# An antibody against the omega subunit of RNA polymerase

The surface covered by this antibody had three parts: a helical face bearing hydrophobic and charged side chains, a loop running into an acidic patch, and a lysine-rich tail. It belonged to the omega subunit of DNA-directed RNA polymerase from Halobacteroidaceae. All structures and binding outcomes described here were computed predictions, and none was measured.

Target sequence: MLAGINKDEVLEKCGGSTFIASVIAAKRAREIHQEKNELLDEEEYNGVTPVSKAYEEIIAGKIKPKE

Starting antibody Fv: VH: QVQLQESGPGLVKPSETLSLTCTVSGGSSSFSNYLWGWIRQPPGKGLEWIGSINDSGTTYYNPSLKSRVTISVDTSKNQFSLKMNSMTAADTAVYYCARYKKPYRSGDFLIWYNSIIYWGQGTLVTVSS VL: QSALTQPPSVSGAPGQRVAISCTGSSANIGPDVGVHWYQQLPRTAPKLLIYGNDERPSGVPDRFSGSQSGTSASLVITGLQPEDEADYFCQSYDYNLNGLVFGTGTKVTVL

Predicted complex (target, then binder):
Amino acid sequence: MLAGINKDEVLEKCGGSTFIASVIAAKRAREIHQEKNELLDEEEYNGVTPVSKAYEEIIAGKIKPKE
Amino acid sequence: QVQLQESGPGLVKPSETLSLTCTVSGGSSSFSNYLWGWIRQPPGKGLEWIGSINDSGTTYYNPSLKSRVTISVDTSKNQFSLKMNSMTAADTAVYYCARYKKPYRSGDFLIWYNSIIYWGQGTLVTVSS
Amino acid sequence: QSALTQPPSVSGAPGQRVAISCTGSSANIGPDVGVHWYQQLPRTAPKLLIYGNDERPSGVPDRFSGSQSGTSASLVITGLQPEDEADYFCQSYDYNLNGLVFGTGTKVTVL
């Protein structure tokens, strides 16, 4: 479940806001679960859950919050 | 990990049809959730997107080439192909196949995704009498 | 409209800074459209250098950086090295065409 998520990297990508990071990750996780539209290749993910994958996509710079 | 390899003739006569195949191997070779593209580069010049195809056979073409281009996919063989009719000297180029994730827009996020990590090695196609 | 505009060439001495512009239109560069950059060494396929305007893939040195503003993007190389002599291309996406758009290419020469 936990993929060794680096909190500092997540916050950097989300403007330092833990609230924005959590909202974006939750919305992205739902999209991954329903649409199966993962942004990394299967072998690039460390985590297996939609939430862990969402955080990994944020860290990779594949998704960012809108301003 | 994923490898793409172009195959086909290196020489085509004017007015004839170019036929190229890209074979996908290695890693997770699933065609789902990707676009499979053809891109060309005339010698010493820039890159030009020709077109792309998804796993269900939906195609997207450069409008300047659309009238003479057909792209197809055979997921059972892990291949996709390019046919280009009415070749001329101006079509002499290195032809690349490529893979990228399907782009989409979101109301919730900015998505930076349609970059190309995996390219074929390229194959030179010369159009000459 | 069919290509993003780049200068044909830029040059610099080792250690210097060079910048490459990539100019498009509202149809293919903007807030919702990321710009990607490729390095192409002679007789090789392009290699992804920067994606999403400013993200570096693993293994790309931090002397390469990118930015985007308005309908333009920029690639900056600091601490220029002899191995940086190559062609550089920007790439975006046009949602009206559902297709990739490439820049005209820039040759970087290290003096």

Residues are numbered sequentially along each chain, not by an antibody scheme. The long third loop of the heavy chain, CDR-H3, supplied most of the starting interface. Heavy-chain Tyr104, Asp108 and Phe109 met the helical face, Arg99 and Lys101 reached the acidic region, and the backbone at Leu110 and Trp112 paired with the tail, which the light chain also touched. Each design was built on the best one so far, called the current lead, and compared with it.

## Where CDR-H3 met the tail

The heavy-chain L110N variant looked, in the prediction, like neither a better nor a worse binder than the starting antibody. Like the leucine, Asn110 formed a backbone hydrogen bond with target Lys64 and rested against target Lys66, although heavy-chain Tyr113 lost contact with target Leu39. Backbone pairing needs no particular side chain, which may explain why a polar residue could stand in for a hydrophobic one.

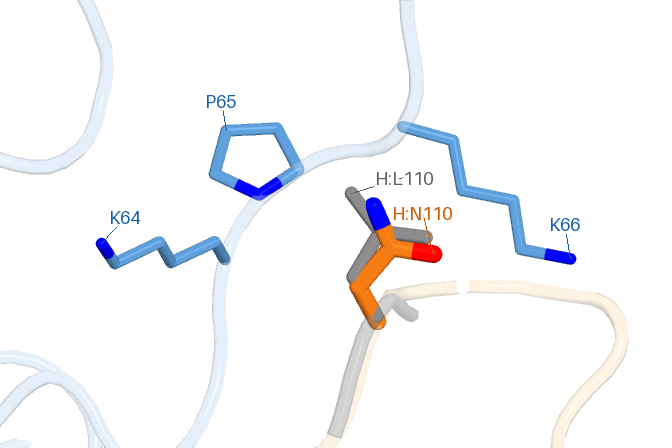
Heavy-chain L110N, with the old side chain in gray, the new one in orange, and target Lys64, Pro65 and Lys66 in blue. The close-ups each come from a single predicted structure, whose polar contacts are dashed; the discussion ignores those that don't recur across predictions.

The heavy-chain L110Y design was predicted to bind about as tightly as the starting antibody, which remained the current lead. Tyr110 left the backbone pairing to lie against target Ile24, Arg28 and Ile63 and hydrogen-bond to Glu31, while heavy-chain Phe109 and Ile111 paired with the tail instead. Heavy-chain Tyr104 lost its own bond to target Glu31, among other changes, so gains and losses apparently cancelled.

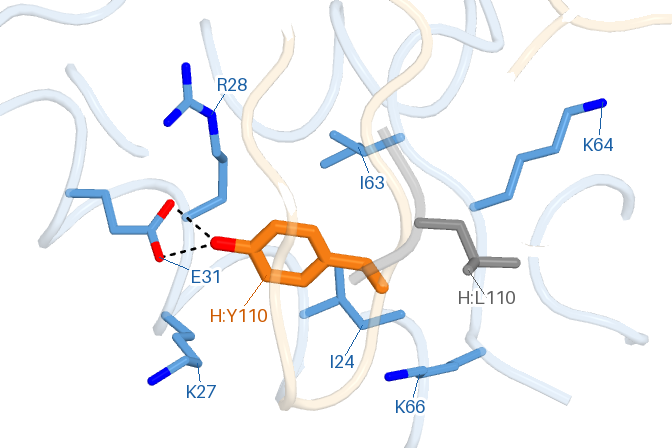
Heavy-chain L110Y among target Ile24, Arg28, Glu31, Ile63, Lys64 and Lys66.

## The acidic patch and the returning strand of CDR-H3

Predicted binding after the paired heavy-chain replacements Y113T and I117R was far better than that of the current lead, and both were carried forward. The smaller Thr113 kept the tyrosine's contact with target Leu39. Ile117 had lacked a steady partner, whereas Arg117 formed salt bridges with target Asp41 and Glu44. Heavy-chain Tyr118 also gained a hydrogen bond to target Glu43, and heavy-chain Leu110 settled against target Lys64. A positive charge suited this acidic patch, but the replacements arrived together and neither could be credited alone.

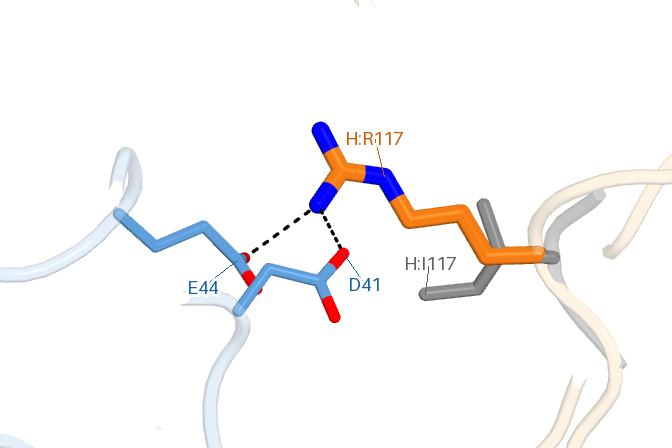
Heavy-chain I117R beside target Asp41 and Glu44.

Per the model, heavy-chain S28T probably did not alter affinity. In CDR-H1, the serine had rested against target Glu42, and the threonine hydrogen-bonded to it. Both are small hydroxyl-bearing residues that seemed to serve equally well, and Ser28 stayed.

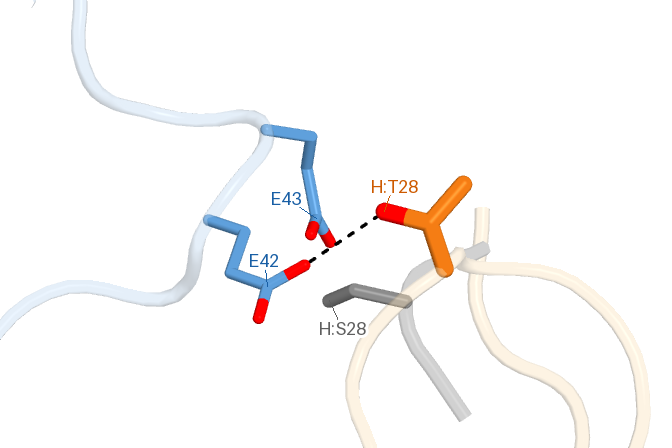
Heavy-chain S28T near target Glu42 and Glu43.

With heavy-chain N114G, the modelled complex seemed more tightly bound, and this design became the current lead. Neither residue made steady contact with the target, so the contacts did not explain the gain. Glycine allows backbone angles that other residues resist, and it may have eased CDR-H3 into its bound shape.

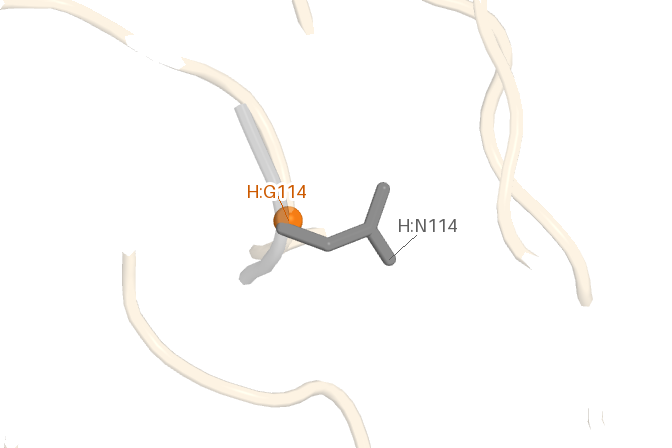
Heavy-chain N114G, with no target residue close enough to be drawn.

The heavy-chain W112R variant looked like a better binder in the prediction, and it too was carried forward. Arg112 preserved the backbone bond to target Lys62 and the contact with Lys64, and now also lay against Lys62. Farther away, heavy-chain Arg99 gained a salt bridge to target Glu43, heavy-chain Tyr34 moved its hydrogen bond from target Asp41 to the Glu42 backbone, and heavy-chain Lys101 lost its packing with target Glu38. Local charge could hardly account for an arginine doing well among lysines. Its long, flexible side chain may simply have fitted better than a rigid ring.

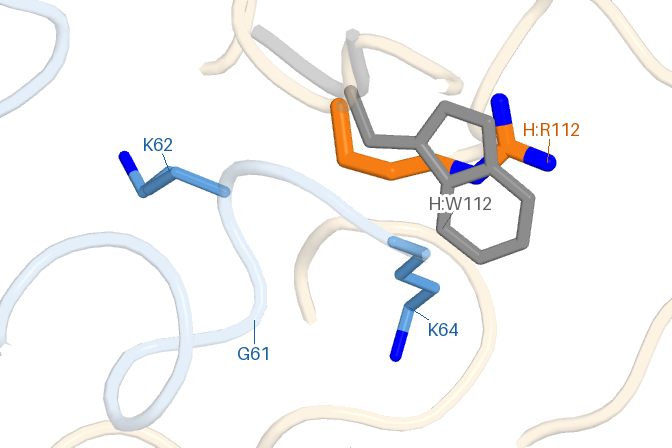
Heavy-chain W112R alongside target Gly61, Lys62 and Lys64.

The heavy-chain S28N design was expected to bind about as tightly as the current lead. By now Ser28 both touched and hydrogen-bonded to target Glu42, and the asparagine kept only the bond. A small polar donor appeared sufficient, and the replacement was not kept.

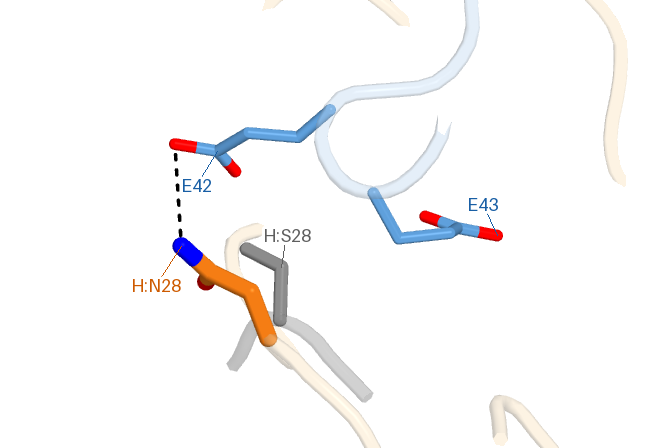
Heavy-chain S28N near target Glu42 and Glu43.

Computed binding after heavy-chain S30E was on par with that of the current lead. This CDR-H1 serine had only grazed target Glu42, and the glutamate brought a like charge close to it. Elsewhere, heavy-chain Tyr118 gained a hydrogen bond to target Glu43, while heavy-chain Phe109 lost contact with target Ile63. Water may have screened the repulsion at this edge of the interface.

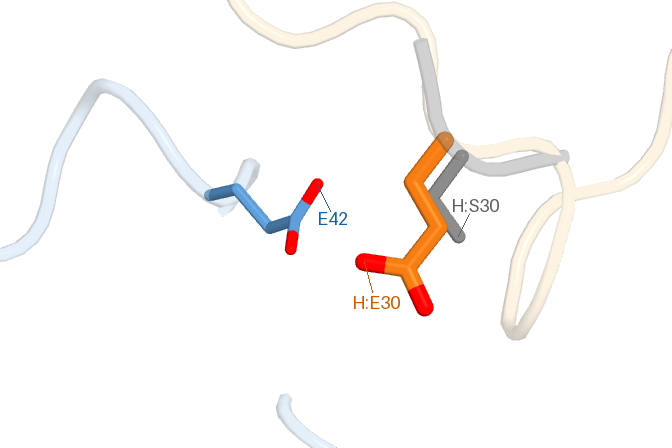
Heavy-chain S30E next to target Glu42.

According to the model, heavy-chain R117G probably left affinity unchanged. In the current lead, Arg117 lay against target Glu44 and formed a salt bridge with it, whereas glycine made no lasting contact. That bridge therefore seemed dispensable. The earlier large gain may have owed more to Y113T or to removing Ile117, although the loop had changed in between. Arg117 was retained.

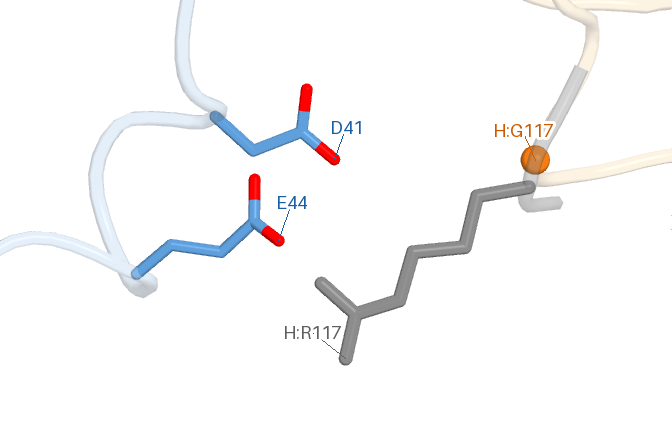
Heavy-chain R117G beside target Asp41 and Glu44.

## The tip and base of CDR-H3

With heavy-chain Y104P, the predicted complex seemed far more loosely bound. The tyrosine had hydrogen-bonded to target Arg28 and Glu31 on the helical face, whereas proline touched only target Leu39. Heavy-chain Asp108 also lost its salt bridge with target Lys27 and ended up near the like-charged Glu31, and heavy-chain Ile111 left target Leu39. Proline has no hydroxyl and constrains the backbone, so it probably both removed an anchor and distorted the loop.

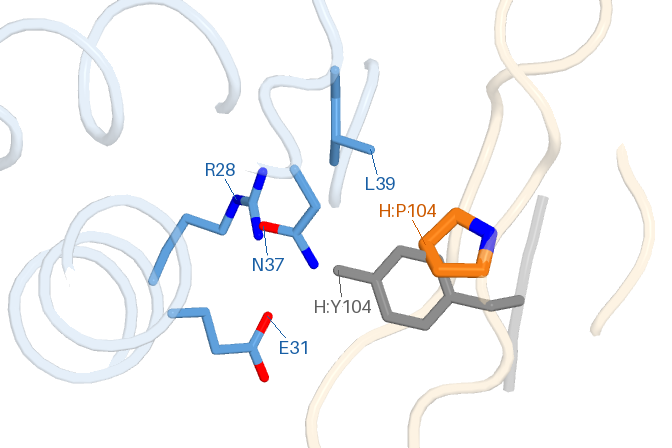
Heavy-chain Y104P with target Arg28, Glu31, Asn37 and Leu39.

The heavy-chain Y118Q variant was modelled as neither a better nor a worse binder than the current lead. At the base of the loop, Gln118 hydrogen-bonded to target Asp41, which the tyrosine had only brushed. Heavy-chain Tyr34 switched back to target Asp41 and heavy-chain Arg117 reached target Glu43, but heavy-chain Ile111 lost target Leu39. The acidic patch seemed to accept several roughly equivalent polar arrangements.

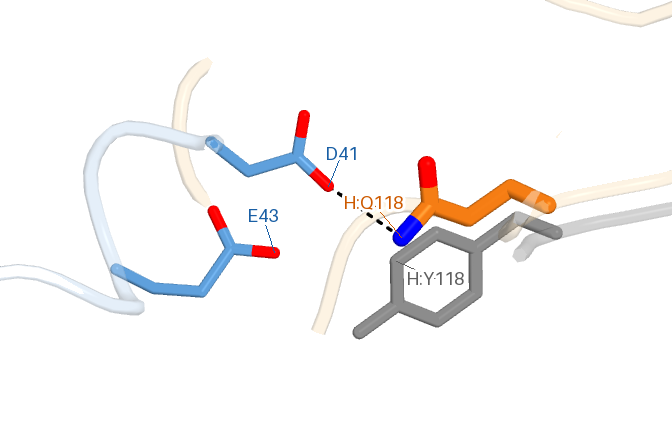
Heavy-chain Y118Q near target Asp41 and Glu43.

The design combining heavy-chain G107Y and L110Y was predicted to hold the target about as tightly as the current lead did. Tyr107, like the glycine, scarcely reached target Lys66. This time Tyr110 stayed on the tail, keeping the backbone bond to target Lys64 and the contact with Lys66 but giving up the leucine's packing against Lys64. The added rings apparently found little to do.

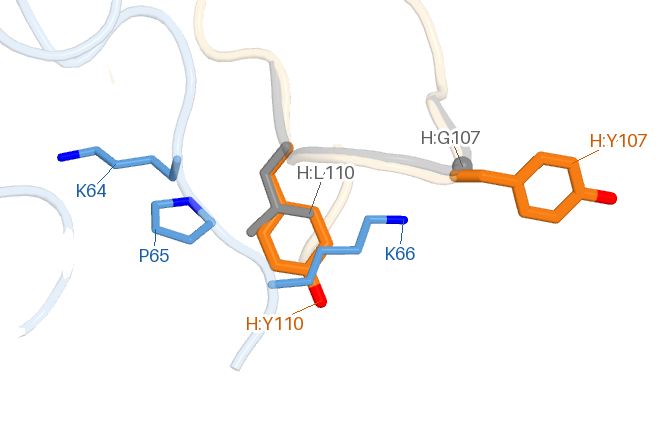
Heavy-chain G107Y and L110Y along target Lys64, Pro65 and Lys66.

Modelled binding after heavy-chain G107Q matched that of the current lead. Glutamine, like glycine, made only glancing contact with target Lys66. Since the position had accepted both a ring and an amide, its side chain probably faced mostly solvent.

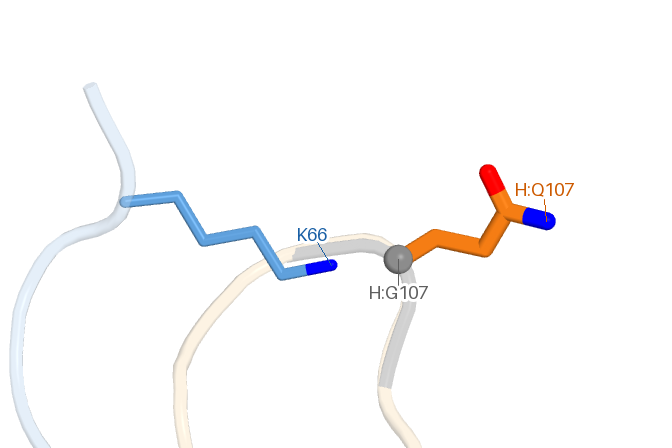
Heavy-chain G107Q near target Lys66.

## The tail between the heavy and light chains

Per the model, heavy-chain I111V with light-chain Y51I probably made no difference to affinity. The shorter Val111 still reached target Leu39. In the light-chain framework, Ile51 stayed against target Lys62 but lacked the hydroxyl for the tyrosine's bond to the target Ala60 backbone. Heavy-chain Phe109 lost contact with target Lys27, and heavy-chain Tyr118 gained a bond to target Glu43. The nonpolar contact preserved at both replaced positions may have been enough.

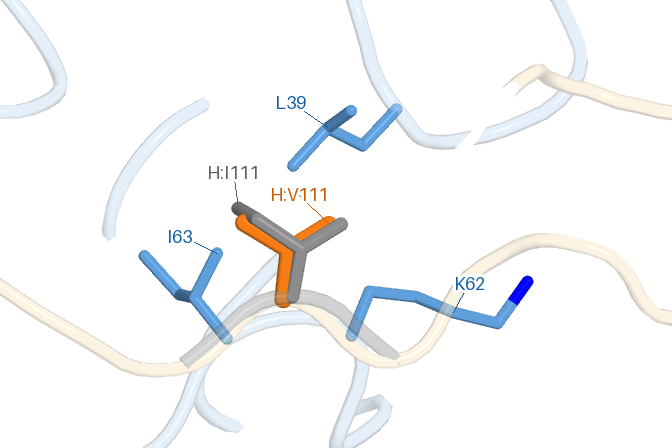
Heavy-chain I111V with target Leu39, Lys62 and Ile63.

With heavy-chain R112Y, the computed complex seemed more loosely bound. Tyr112 kept the backbone bond to target Lys62 and the contact with Lys64, but no longer packed against Lys62. At the acidic patch, heavy-chain Tyr34 returned from target Glu42 to Asp41, and heavy-chain Arg117 and Tyr118 gained polar contacts with target Glu43. As with the original tryptophan, an aromatic ring appeared to suit this position less well than arginine.

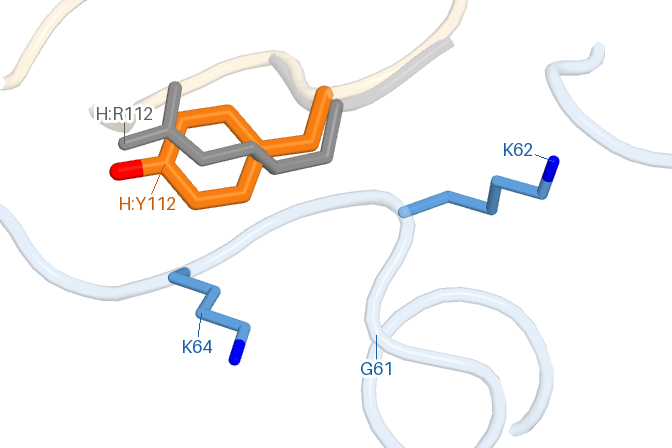
Heavy-chain R112Y alongside target Gly61, Lys62 and Lys64.

The variant carrying heavy-chain L110E and R112Y looked like a worse binder than the current lead in the prediction. Both backbone bonds to the tail survived. Glu110 touched target Lys66 but stopped packing against Lys64, and it formed a salt bridge with neither. Here Tyr112 did lie against both target Lys62 and Lys64, so lost packing on Lys62 could not explain both tyrosine designs. R112Y had been unfavorable alone and was the likely cause, with no rescue from the glutamate.

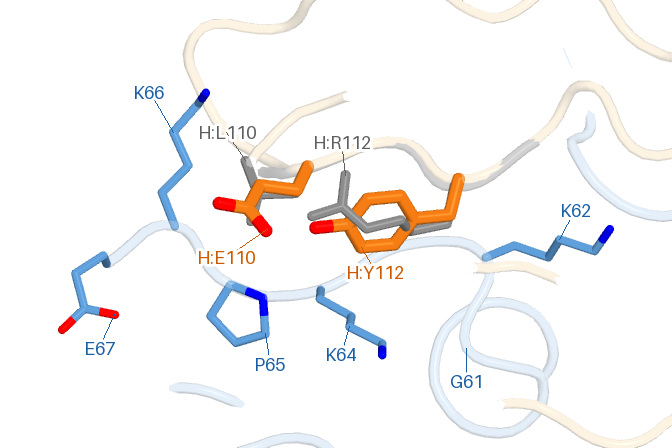
Heavy-chain L110E and R112Y along the target tail, including Lys62, Lys64 and Lys66.

## The rim of the interface

The design with heavy-chain S30T and light-chain D54N was computed to bind about as tightly as the current lead. Heavy-chain Thr30, like the serine, only skimmed target Glu42. In CDR-L2, the neutral Asn54 gave up the aspartate's salt bridge with target Lys64 and hardly met that residue. Light-chain Glu55 also paired with this lysine, which may have cushioned the loss.

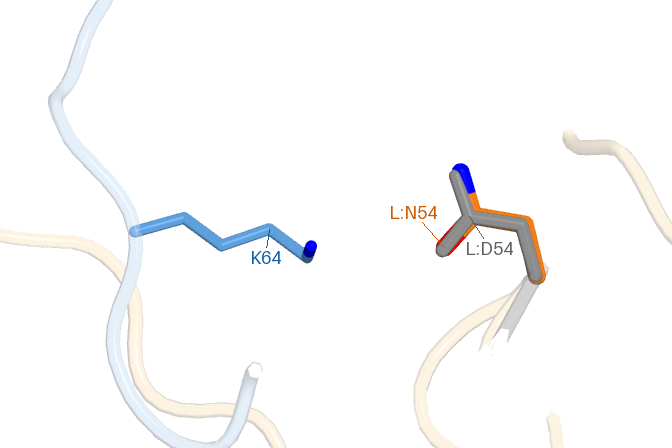
Light-chain D54N beside target Lys64.

Expected binding after heavy-chain Y118R was level with that of the current lead. The tyrosine had grazed target Asp41, and the arginine found no stable partner. Heavy-chain Arg117 gained a salt bridge to target Glu43, while heavy-chain Lys101 lost its bond to the target Leu40 backbone. Merely placing more positive charge near the acidic patch did not appear to help.

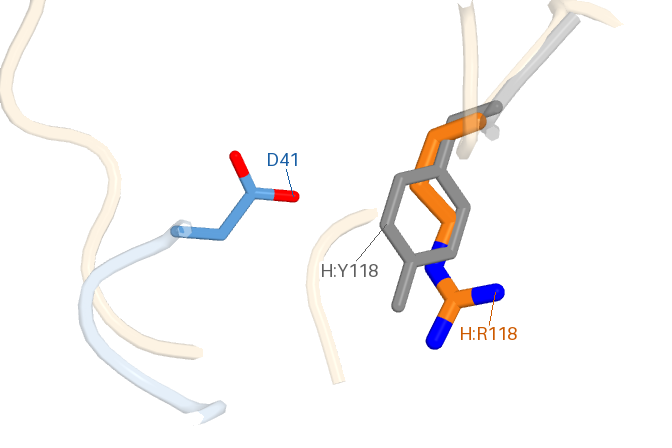
Heavy-chain Y118R near target Asp41.

## The interface as a whole

The best design overall carried heavy-chain W112R, Y113T, N114G and I117R, all in CDR-H3. It was predicted to bind far better than the starting antibody, and its interface was modelled with confidence.

Final sequence: VH: QVQLQESGPGLVKPSETLSLTCTVSGGSSSFSNYLWGWIRQPPGKGLEWIGSINDSGTTYYNPSLKSRVTISVDTSKNQFSLKMNSMTAADTAVYYCARYKKPYRSGDFLIRTGSIRYWGQGTLVTVSS VL: QSALTQPPSVSGAPGQRVAISCTGSSANIGPDVGVHWYQQLPRTAPKLLIYGNDERPSGVPDRFSGSQSGTSASLVITGLQPEDEADYFCQSYDYNLNGLVFGTGTKVTVL

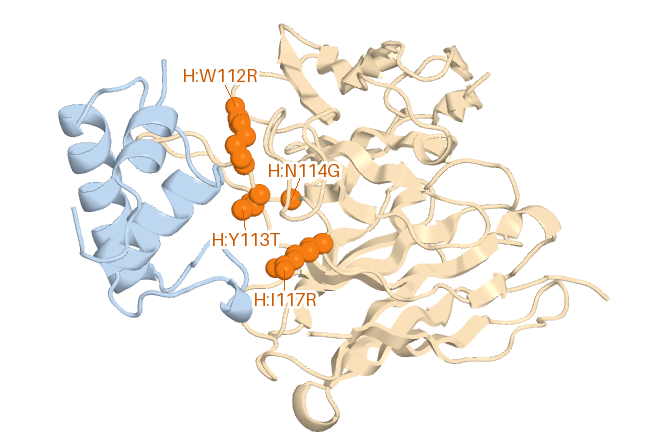
The whole final complex, with the target in pale blue, the antibody in pale orange, and the side chains that differ from the start as orange spheres.

On the helical face, the predictions favored keeping heavy-chain Tyr104, whose ring and hydroxyl engaged target Glu31 and Arg28. Heavy-chain Asp108 and Phe109 supplied a negative charge for target Lys27 and a ring for target Ile24 and Ile63, although neither was ever replaced. Along the tail, the favored arrangement was backbone pairing with target Lys62 and Lys64, with a tolerant heavy-chain position 110, arginine at 112 and glycine nearby at 114. Threonine at heavy-chain 113, against target Leu39, was favored jointly with arginine at 117, though that arginine later seemed expendable.

At the acidic region, heavy-chain Arg99 and Lys101, also untested, provided complementary basic side chains. Replacements at heavy-chain 28, 30, 107 and 118 brought no predicted gain, even when they added a hydrogen bond. The changes to avoid, as far as the predictions went, were tryptophan or tyrosine at heavy-chain 112 and, above all, proline in place of heavy-chain Tyr104.